# Side-chain replacements in a minibinder against a bacterial isochorismatase family protein

The target is a bacterial isochorismatase family protein.

Target sequence: MSTPLWFAVVANRVSRHAHARLDGHLRERGVRRLAICGVMSEMCVAAARGALARGYGVVLPHTAHATYCVPAGPGPSRAVPAALAARVAEWPLGDDVEVVADPDAVPFRPR

Starting binder sequence: LLFDLSGLDFKDLSAGAAAIIALDEPDDDPDDPDDDDDDDEEFEQFAEQFMDGIESAARETGNEELYEALRRLLEDALQDARGD

Here is the predicted structure of the unmutated complex.
């Protein structure tokens, strides 16, 4: 079996993972496109930004990330339901990331 | 592929966990046998650990669709790697 898949757990608050080490492994194997998924949506977006900065193409399946309800904040800030928070997290990626509808739309084959 | 899961506990995480999945077929050096044999086991071990952590997060977020989407994504990735 070829090894087209590389996984990393990104947990910003407790992570001691060497992201540079993962980047080296991916480059050594010729990988240039990534799909990113998981919890929280905000962390997936942060990972996507990091991958873009390193020159990767990024695909983000909309149904493969989620986050928690955002509680009411300072001033007139209202709580944000989880589904809306997840959508708001991904939309600023604009044209930089390919946000696809679901896992069925992920292009696992190179073009 | 190296993962350092030291100090990581999905049951206690408030920050969550994310997976990064390669979409390209690797351009491997065919003369490096040590890397070839370990990658399938690492993928399956990682996928199992990741899905265990996500089960709790999916329950806490109330998003049952998340668990199924991630499971399908990992299954699709595995099928693509096998060439099916």
């Amino acid at each position: 079996m070829s090894t087209p898949l590389w996984f990393a757990v990104v947990a910003n608050r407790v992570s001691r993972h060497a992201h540079a080490r993962l980047d080296g492994h991916l480059r050594e194997r010729g990988v240039r496109r990534l799909a990113i998924c998981g919890v929280m949506s905000e962390m997936c977006v942060a990972a996507a930004r990091g991958a873009l900065a390193r020159g990767y193409g990024v695909v983000l399946p909309h149904t493969a990330h989620a986050t928690y309800c955002v509680p009411a904040g300072p001033g007139p800030s209202r709580a944000v339901p989880a589904a809306l928070a997840a959508r708001v997290a991904e939309w600023p990626l604009g044209d930089d990331v390919e946000v696809v509808a679901d896992p069925d739309a992920v292009p696992f084959r190179p073009r | 592929l190296l993962f350092d899961l030291s100090g990581l506990d999905f049951k206690d995480l408030s920050a969550g966990a994310a997976a990064i999945i390669a979409l390209d077929e690797p351009d491997d050096d065919p003369d490096d046998p040590d890397d070839d044999d370990d990658d399938d086991e690492e993928f399956e071990q990682f996928a199992e650990q990741f899905m265990d952590g996500i089960e709790s997060a999916a329950r806490e977020t109330g998003n049952e669709e998340l668990y199924e989407a991630l499971r399908r994504l990992l299954e699709d990735a595995l099928q693509d790697a096998r060439g099916d």

All structures and binding effects here are computed rather than measured, and may be mistaken.

Mutant 1. The predicted effect of binder replacements Phe10 to Thr, Pro26 to Tyr and Thr61 to Asn on binding is detrimental relative to the starting design, which is the baseline. The first two lie in loops and the third in helix 1. Neither design docks reliably, so contacts cannot explain the difference.

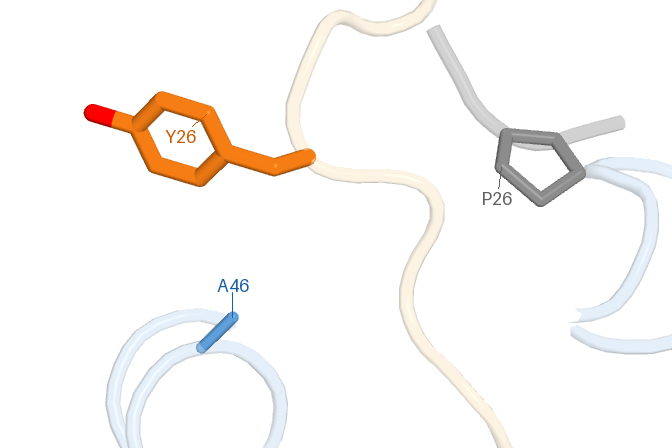
Pro26 to Tyr near target Ala46, with the old side chain in gray, the new one in orange and the target in blue. Only one of the repeated predictions is pictured each time, with dashes for its possible hydrogen bonds; the text counts only contacts that most of the models share.

Mutant 2. The effect of Ala22 to Tyr and Leu23 to Tyr on modelled binding is negative. Two bulky rings enter where the binder's strand meets a loop, and its placement on the target remains uncertain.

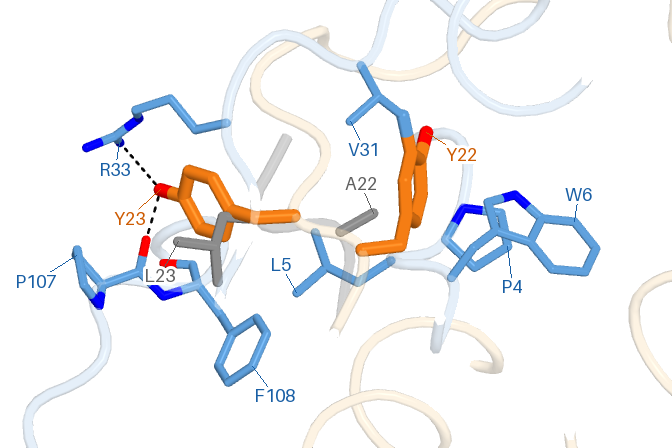
Ala22 to Tyr and Leu23 to Tyr, with target residues including Trp6, Val31, Arg33 and Phe108.

Mutant 3. Gly16 to Lys is worth a look, because on its own it is predicted to impair binding. The loop just before the strand may need glycine's flexibility, but there is no dependable complex to confirm this.

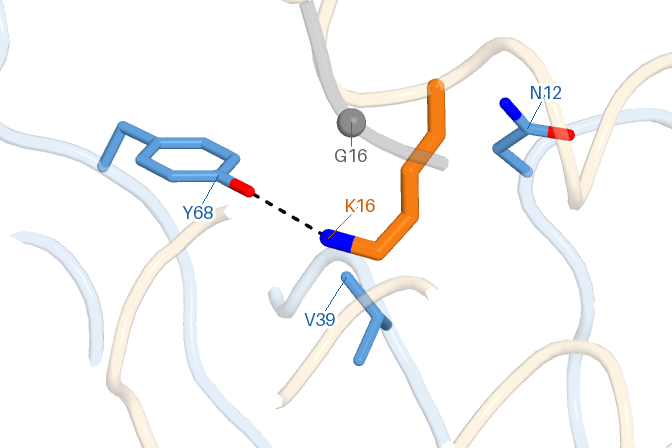
Gly16 to Lys with target Asn12, Val39 and Tyr68.

Mutant 4. The computed effect of Pro26 to Ala and Ala77 to Trp on binding is detrimental. A loop loses a rigid residue and helix 2 gains a large one, without any clear binding mode emerging.

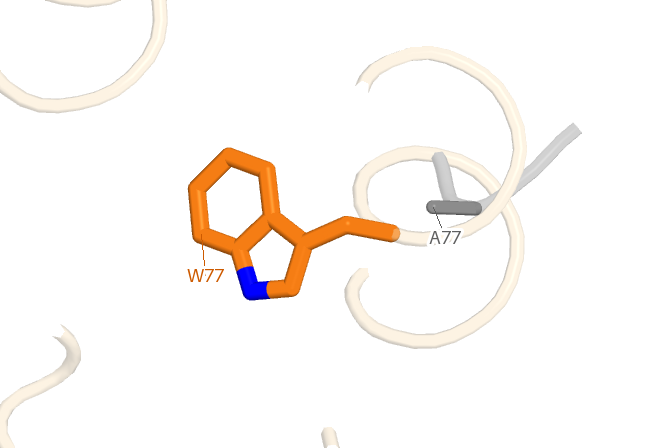
Ala77 to Trp, with no target residue near enough to show.

Mutant 5. The effect of Ile54 to Gln on predicted binding is neutral. The binder can now be placed, with this helix 1 glutamine lying against target Gly38 and Val39 and hydrogen bonding to the latter's backbone. These contacts bring no evident advantage, and the baseline keeps Ile54.

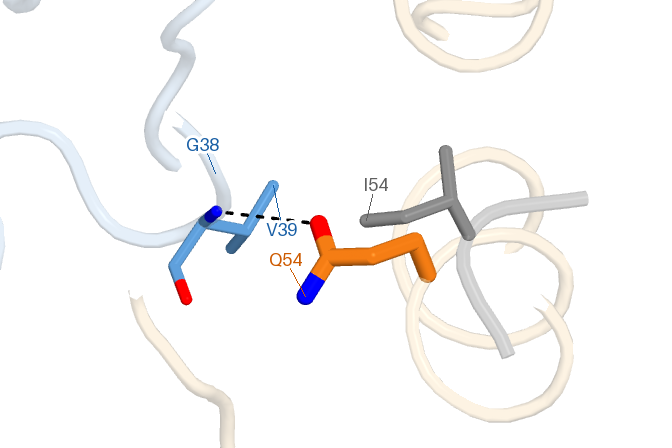
Ile54 to Gln with target Gly38 and Val39.

Mutant 6. Leu70 to Ile with Leu73 to Arg merits a look, because the pair is expected to weaken binding. Helix 2 trades two leucines for a beta-branched residue and a charged one, which may disturb hydrophobic packing, although the docking remains unresolved.

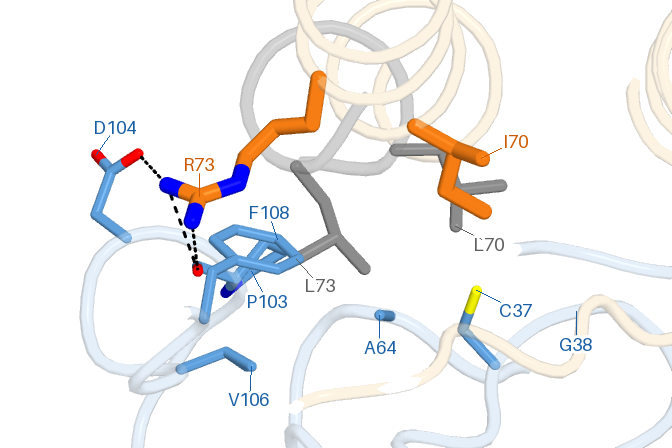
Leu70 to Ile and Leu73 to Arg, with target residues including Cys37, Ala64, Pro103 and Phe108.

Mutant 7. The predicted effect of Ala15 to Asp, Asp24 to Ala and Ala69 to Pro on binding is unfavorable. The first two move a charge between loops, while proline may distort helix 2. No trustworthy contacts are available to separate these possibilities.

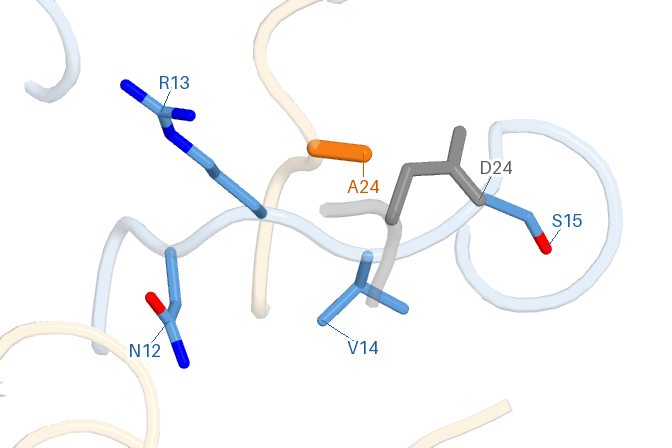
Asp24 to Ala with target Asn12, Arg13, Val14 and Ser15.

Mutant 8. The effect of Ile20 to Thr on computed binding is negative. Both side chains are beta-branched and suit a strand, so lost hydrophobic bulk is a plausible cause, though neither design has a well-defined interface.

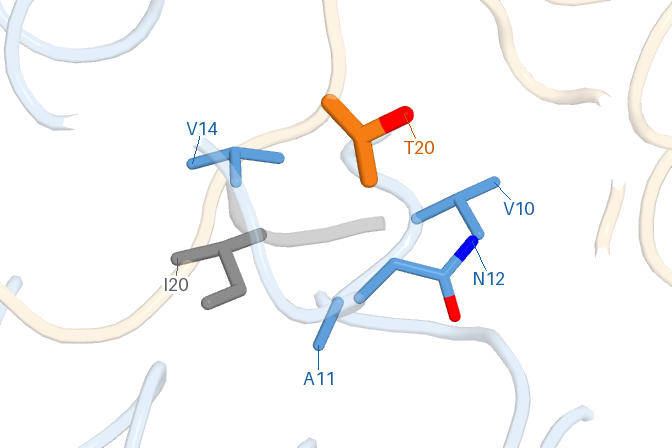
Ile20 to Thr with target Val10, Ala11, Asn12 and Val14.

Mutant 9. Ser14 to Arg, Pro26 to Asn and Leu66 to Ala are worth noting, because together they impair modelled binding. Two loops change and helix 2 loses nonpolar surface, but the complex is too uncertain to reveal a cause. The starting design remains the baseline.

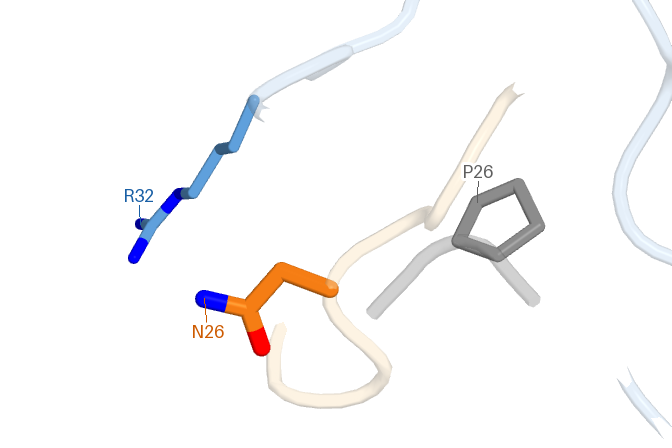
Pro26 to Asn with target Arg32.

Mutant 10. The predicted effect of Asp37 to Val and Asp80 to Asn on binding is strongly favorable. The binder now takes a defined position, with Asn80 of helix 2 against target Phe108, while its loop residue Val37 makes no lasting contact. A neutral amide probably suits an aromatic neighbor better than a carboxylate does, and shedding two charges may help this very acidic binder. Neither replacement is tested alone, and both enter the baseline.

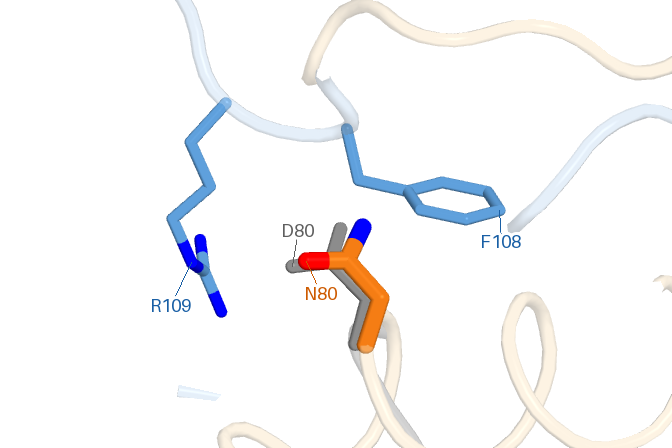
Asp80 to Asn with target Phe108 and Arg109.

Mutant 11. The effect of Asp4 to Glu, Asp32 to Pro and Phe43 to Leu on modelled binding is strongly negative. In helix 1, Phe43 rests on target Leu5 and Phe7, whereas leucine only grazes Phe7. Binder Asp39, Glu60 and Thr61 also lose their contacts with target Pro4, Tyr68 and Val39, respectively. The two loop positions have little or no contact before or after, which points to the missing ring without proving it responsible.

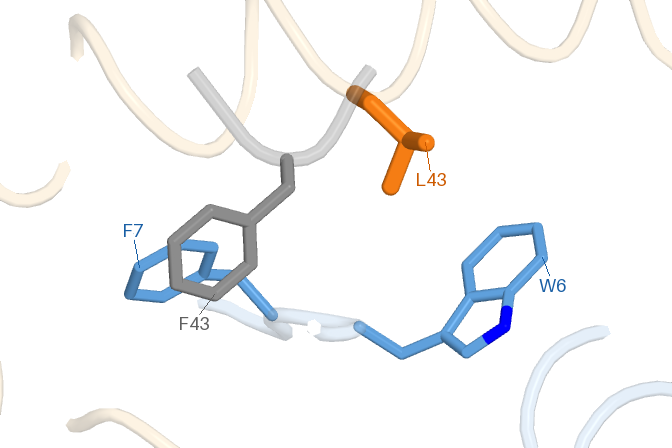
Phe43 to Leu with target Trp6 and Phe7.

Mutant 12. Asp40 to Ser is worth a look, because it is predicted to improve binding. Neither residue at this helix 1 position touches the target consistently, so contacts do not explain the gain. Less charge crowding in an acidic stretch of the binder is one possibility. Ser40 joins the baseline.

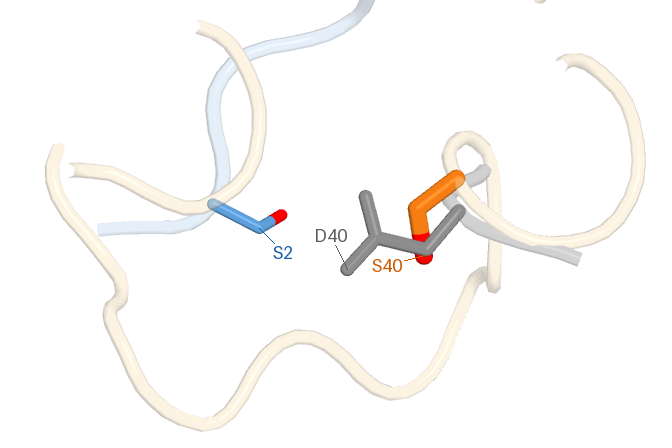
Asp40 to Ser with target Ser2.

Mutant 13. The computed effect of Gly7 to Ala, Asp28 to Pro and Asp76 to Arg on binding is favorable. In helix 2, Asp76 sits close to the like charge of target Asp104. Arginine instead lies against that residue, keeps the contact with target Phe108, and hydrogen bonds to the target backbone at Pro103, Asp104 and Val106. In the binder's loops, Ala7 makes no stable contact and Pro28 just brushes target Arg29. The binder also shifts, bringing its Ile21 onto target Phe108, its Pro26 onto target Leu5, and its Leu23 into a backbone hydrogen bond with target Arg109. Exchanging repulsion for hydrogen bonds is the likeliest explanation, though the arginine is not isolated. All three replacements are carried forward.

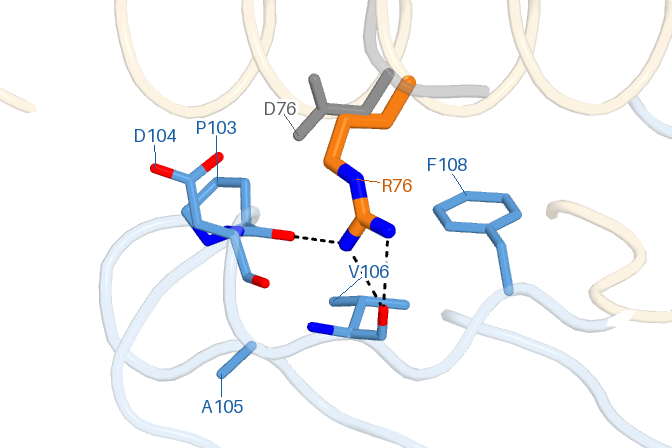
Asp76 to Arg with target Pro103, Asp104, Ala105, Val106 and Phe108.

Mutant 14. The effect of Asp27 to Pro and Ser40 to Glu on predicted binding is negative. The backbone of binder loop residue Asp27 hydrogen bonds with target Arg29, and proline, which lacks an amide hydrogen, loses the contact. In the shifted complex, binder Glu25 gains a salt bridge to that arginine, but strand residues Ile20 and Ala22 lose contacts with target Val10 and Trp6. Glu40 does not engage the target, yet restores the charge removed in mutant 12, so either replacement may contribute.

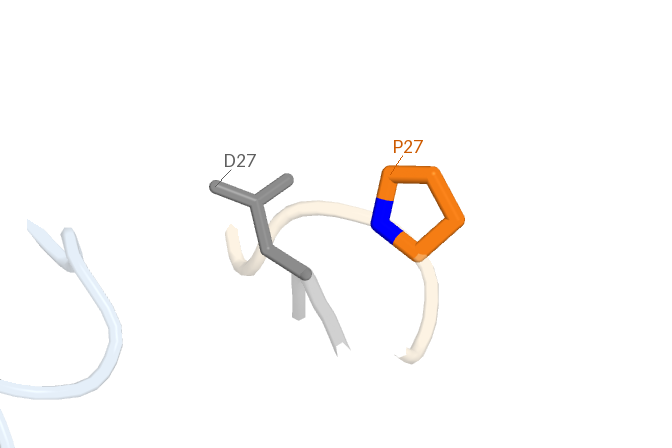
Asp27 to Pro, with no target residue within drawing range.

Mutant 15. Asp4 to Ser, Ala57 to Glu and Thr61 to Met deserve a look, because together they are expected to weaken binding. In helix 1, Glu57 turns a glancing contact into a hydrogen bond with target Tyr68, and Met61 meets the same target residues as threonine: Val39, Ala66, Thr67 and Tyr68. Binder Ser4 skims target Arg21 and binder Leu70 gains target Gly38, while binder Asn63 loses target Ala66. These mostly added contacts do not readily explain the decline.

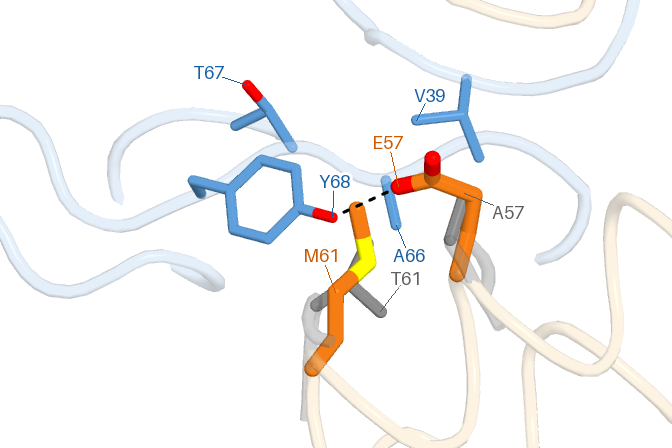
Ala57 to Glu and Thr61 to Met with target Val39, Ala66, Thr67 and Tyr68.

Mutant 16. The modelled effect of Leu13 to Lys, Pro28 to Thr and Leu70 to Ile on binding is detrimental. The new loop residues hardly reach the target, and Ile70 covers target Cys37 and Ala64 as leucine does. The binder moves, however, and despite gains at target Pro4, Val31 and Tyr68, its Ala22 and Leu23 lose backbone hydrogen bonds to target Trp6 and Arg109. Those losses may outweigh the gains.

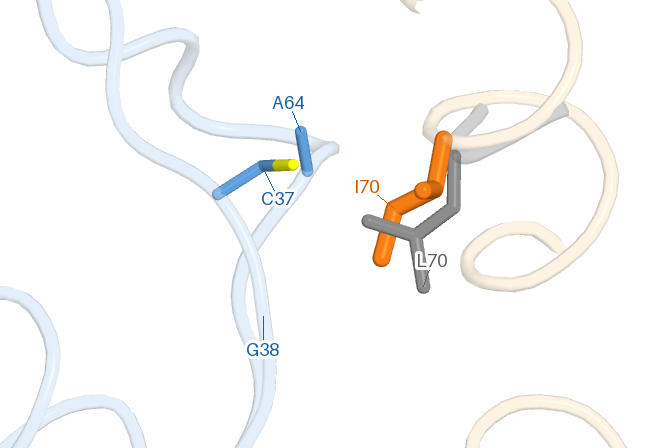
Leu70 to Ile with target Cys37, Gly38 and Ala64.

Mutant 17. The effect of Ala17 to Tyr and Asp84 to Gln on computed binding is negative. In the strand, Tyr17 keeps the backbone bond to target Val39 and adds packing against target Val10, while the binder's terminal residue stays unengaged. The binder is displaced, and its Ala18 and Ile20 lose backbone bonds to target Val10 and Ala8. The large ring may be pushing the strand out of alignment.

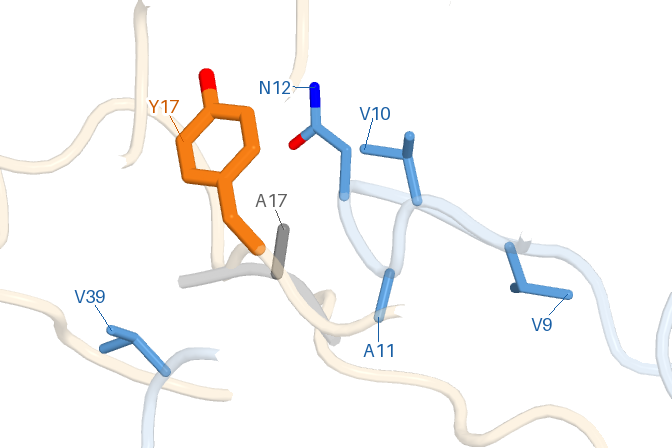
Ala17 to Tyr with target Val9, Val10, Ala11, Asn12 and Val39.

Mutant 18. Ile21 to Asn, Phe43 to Tyr and Arg76 to Lys are worth a look, because together they are predicted to impair binding severely. In the baseline, strand residue Ile21 touches target Phe108, binder Phe43 meets target Trp6 and Phe7, and binder Arg76 bonds to the target backbone. The mutant no longer docks reliably. Added polarity at two hydrophobic contacts and lysine's more limited hydrogen bonding could each contribute.

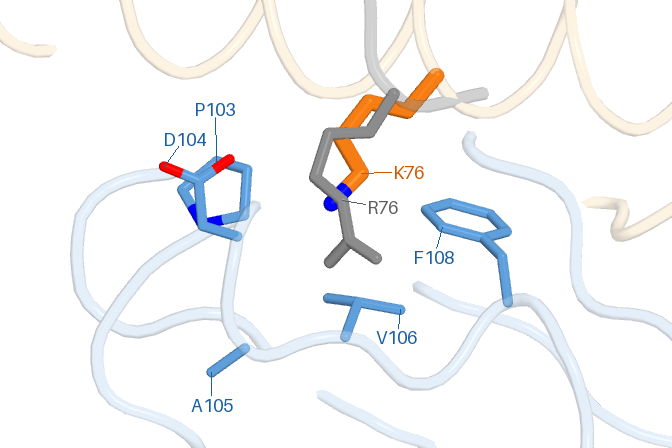
Arg76 to Lys with target Pro103, Asp104, Ala105, Val106 and Phe108.

The best design overall is mutant 13, which is predicted to bind far better than the start, with a confidently modelled interface. It carries Gly7 to Ala, Asp28 to Pro, Asp37 to Val, Asp40 to Ser, Asp76 to Arg and Asp80 to Asn.

Final binder sequence: LLFDLSALDFKDLSAGAAAIIALDEPDPDPDDPDDDVDDSEEFEQFAEQFMDGIESAARETGNEELYEALRRLLERALQNARGD

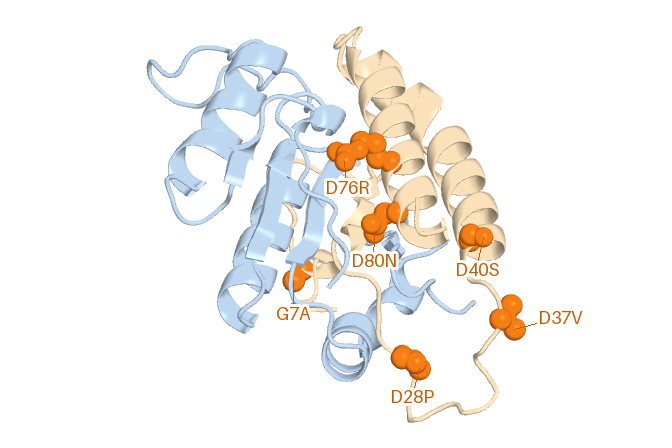
The final complex, with the target in pale blue, the binder in pale orange and the replaced side chains as orange spheres.

The predictions favor a binder strand, residues 17 to 22, whose backbone pairs with target Trp6, Ala8 and Val10 on one side and target Ala35, Cys37 and Val39 on the other. The preferred binder has small alanines at 17 and 22 and aliphatic side chains at 20, 21 and 23. Its helices add hydrophobic cover: Phe43, Phe46 and Phe50 gather around target Phe7, while binder Leu66, Leu70 and Leu73 span target Ala64, Cys37 and Phe108. Near target Asp104 and Phe108, the models favor arginine at binder position 76 and a neutral amide at 80, although both arrive alongside other replacements.

Serine is favored over an acid at binder position 40, but some acids have partners, since binder Asp24 and Asp35 form salt bridges with target Arg33 and Arg29. Largely on the evidence of combined replacements, the predictions argue against bulky rings or polar residues in the binder's strand, proline at 27, and replacing Phe43. New side-chain contacts are not expected to improve binding when they come at the cost of the strand's backbone pairing.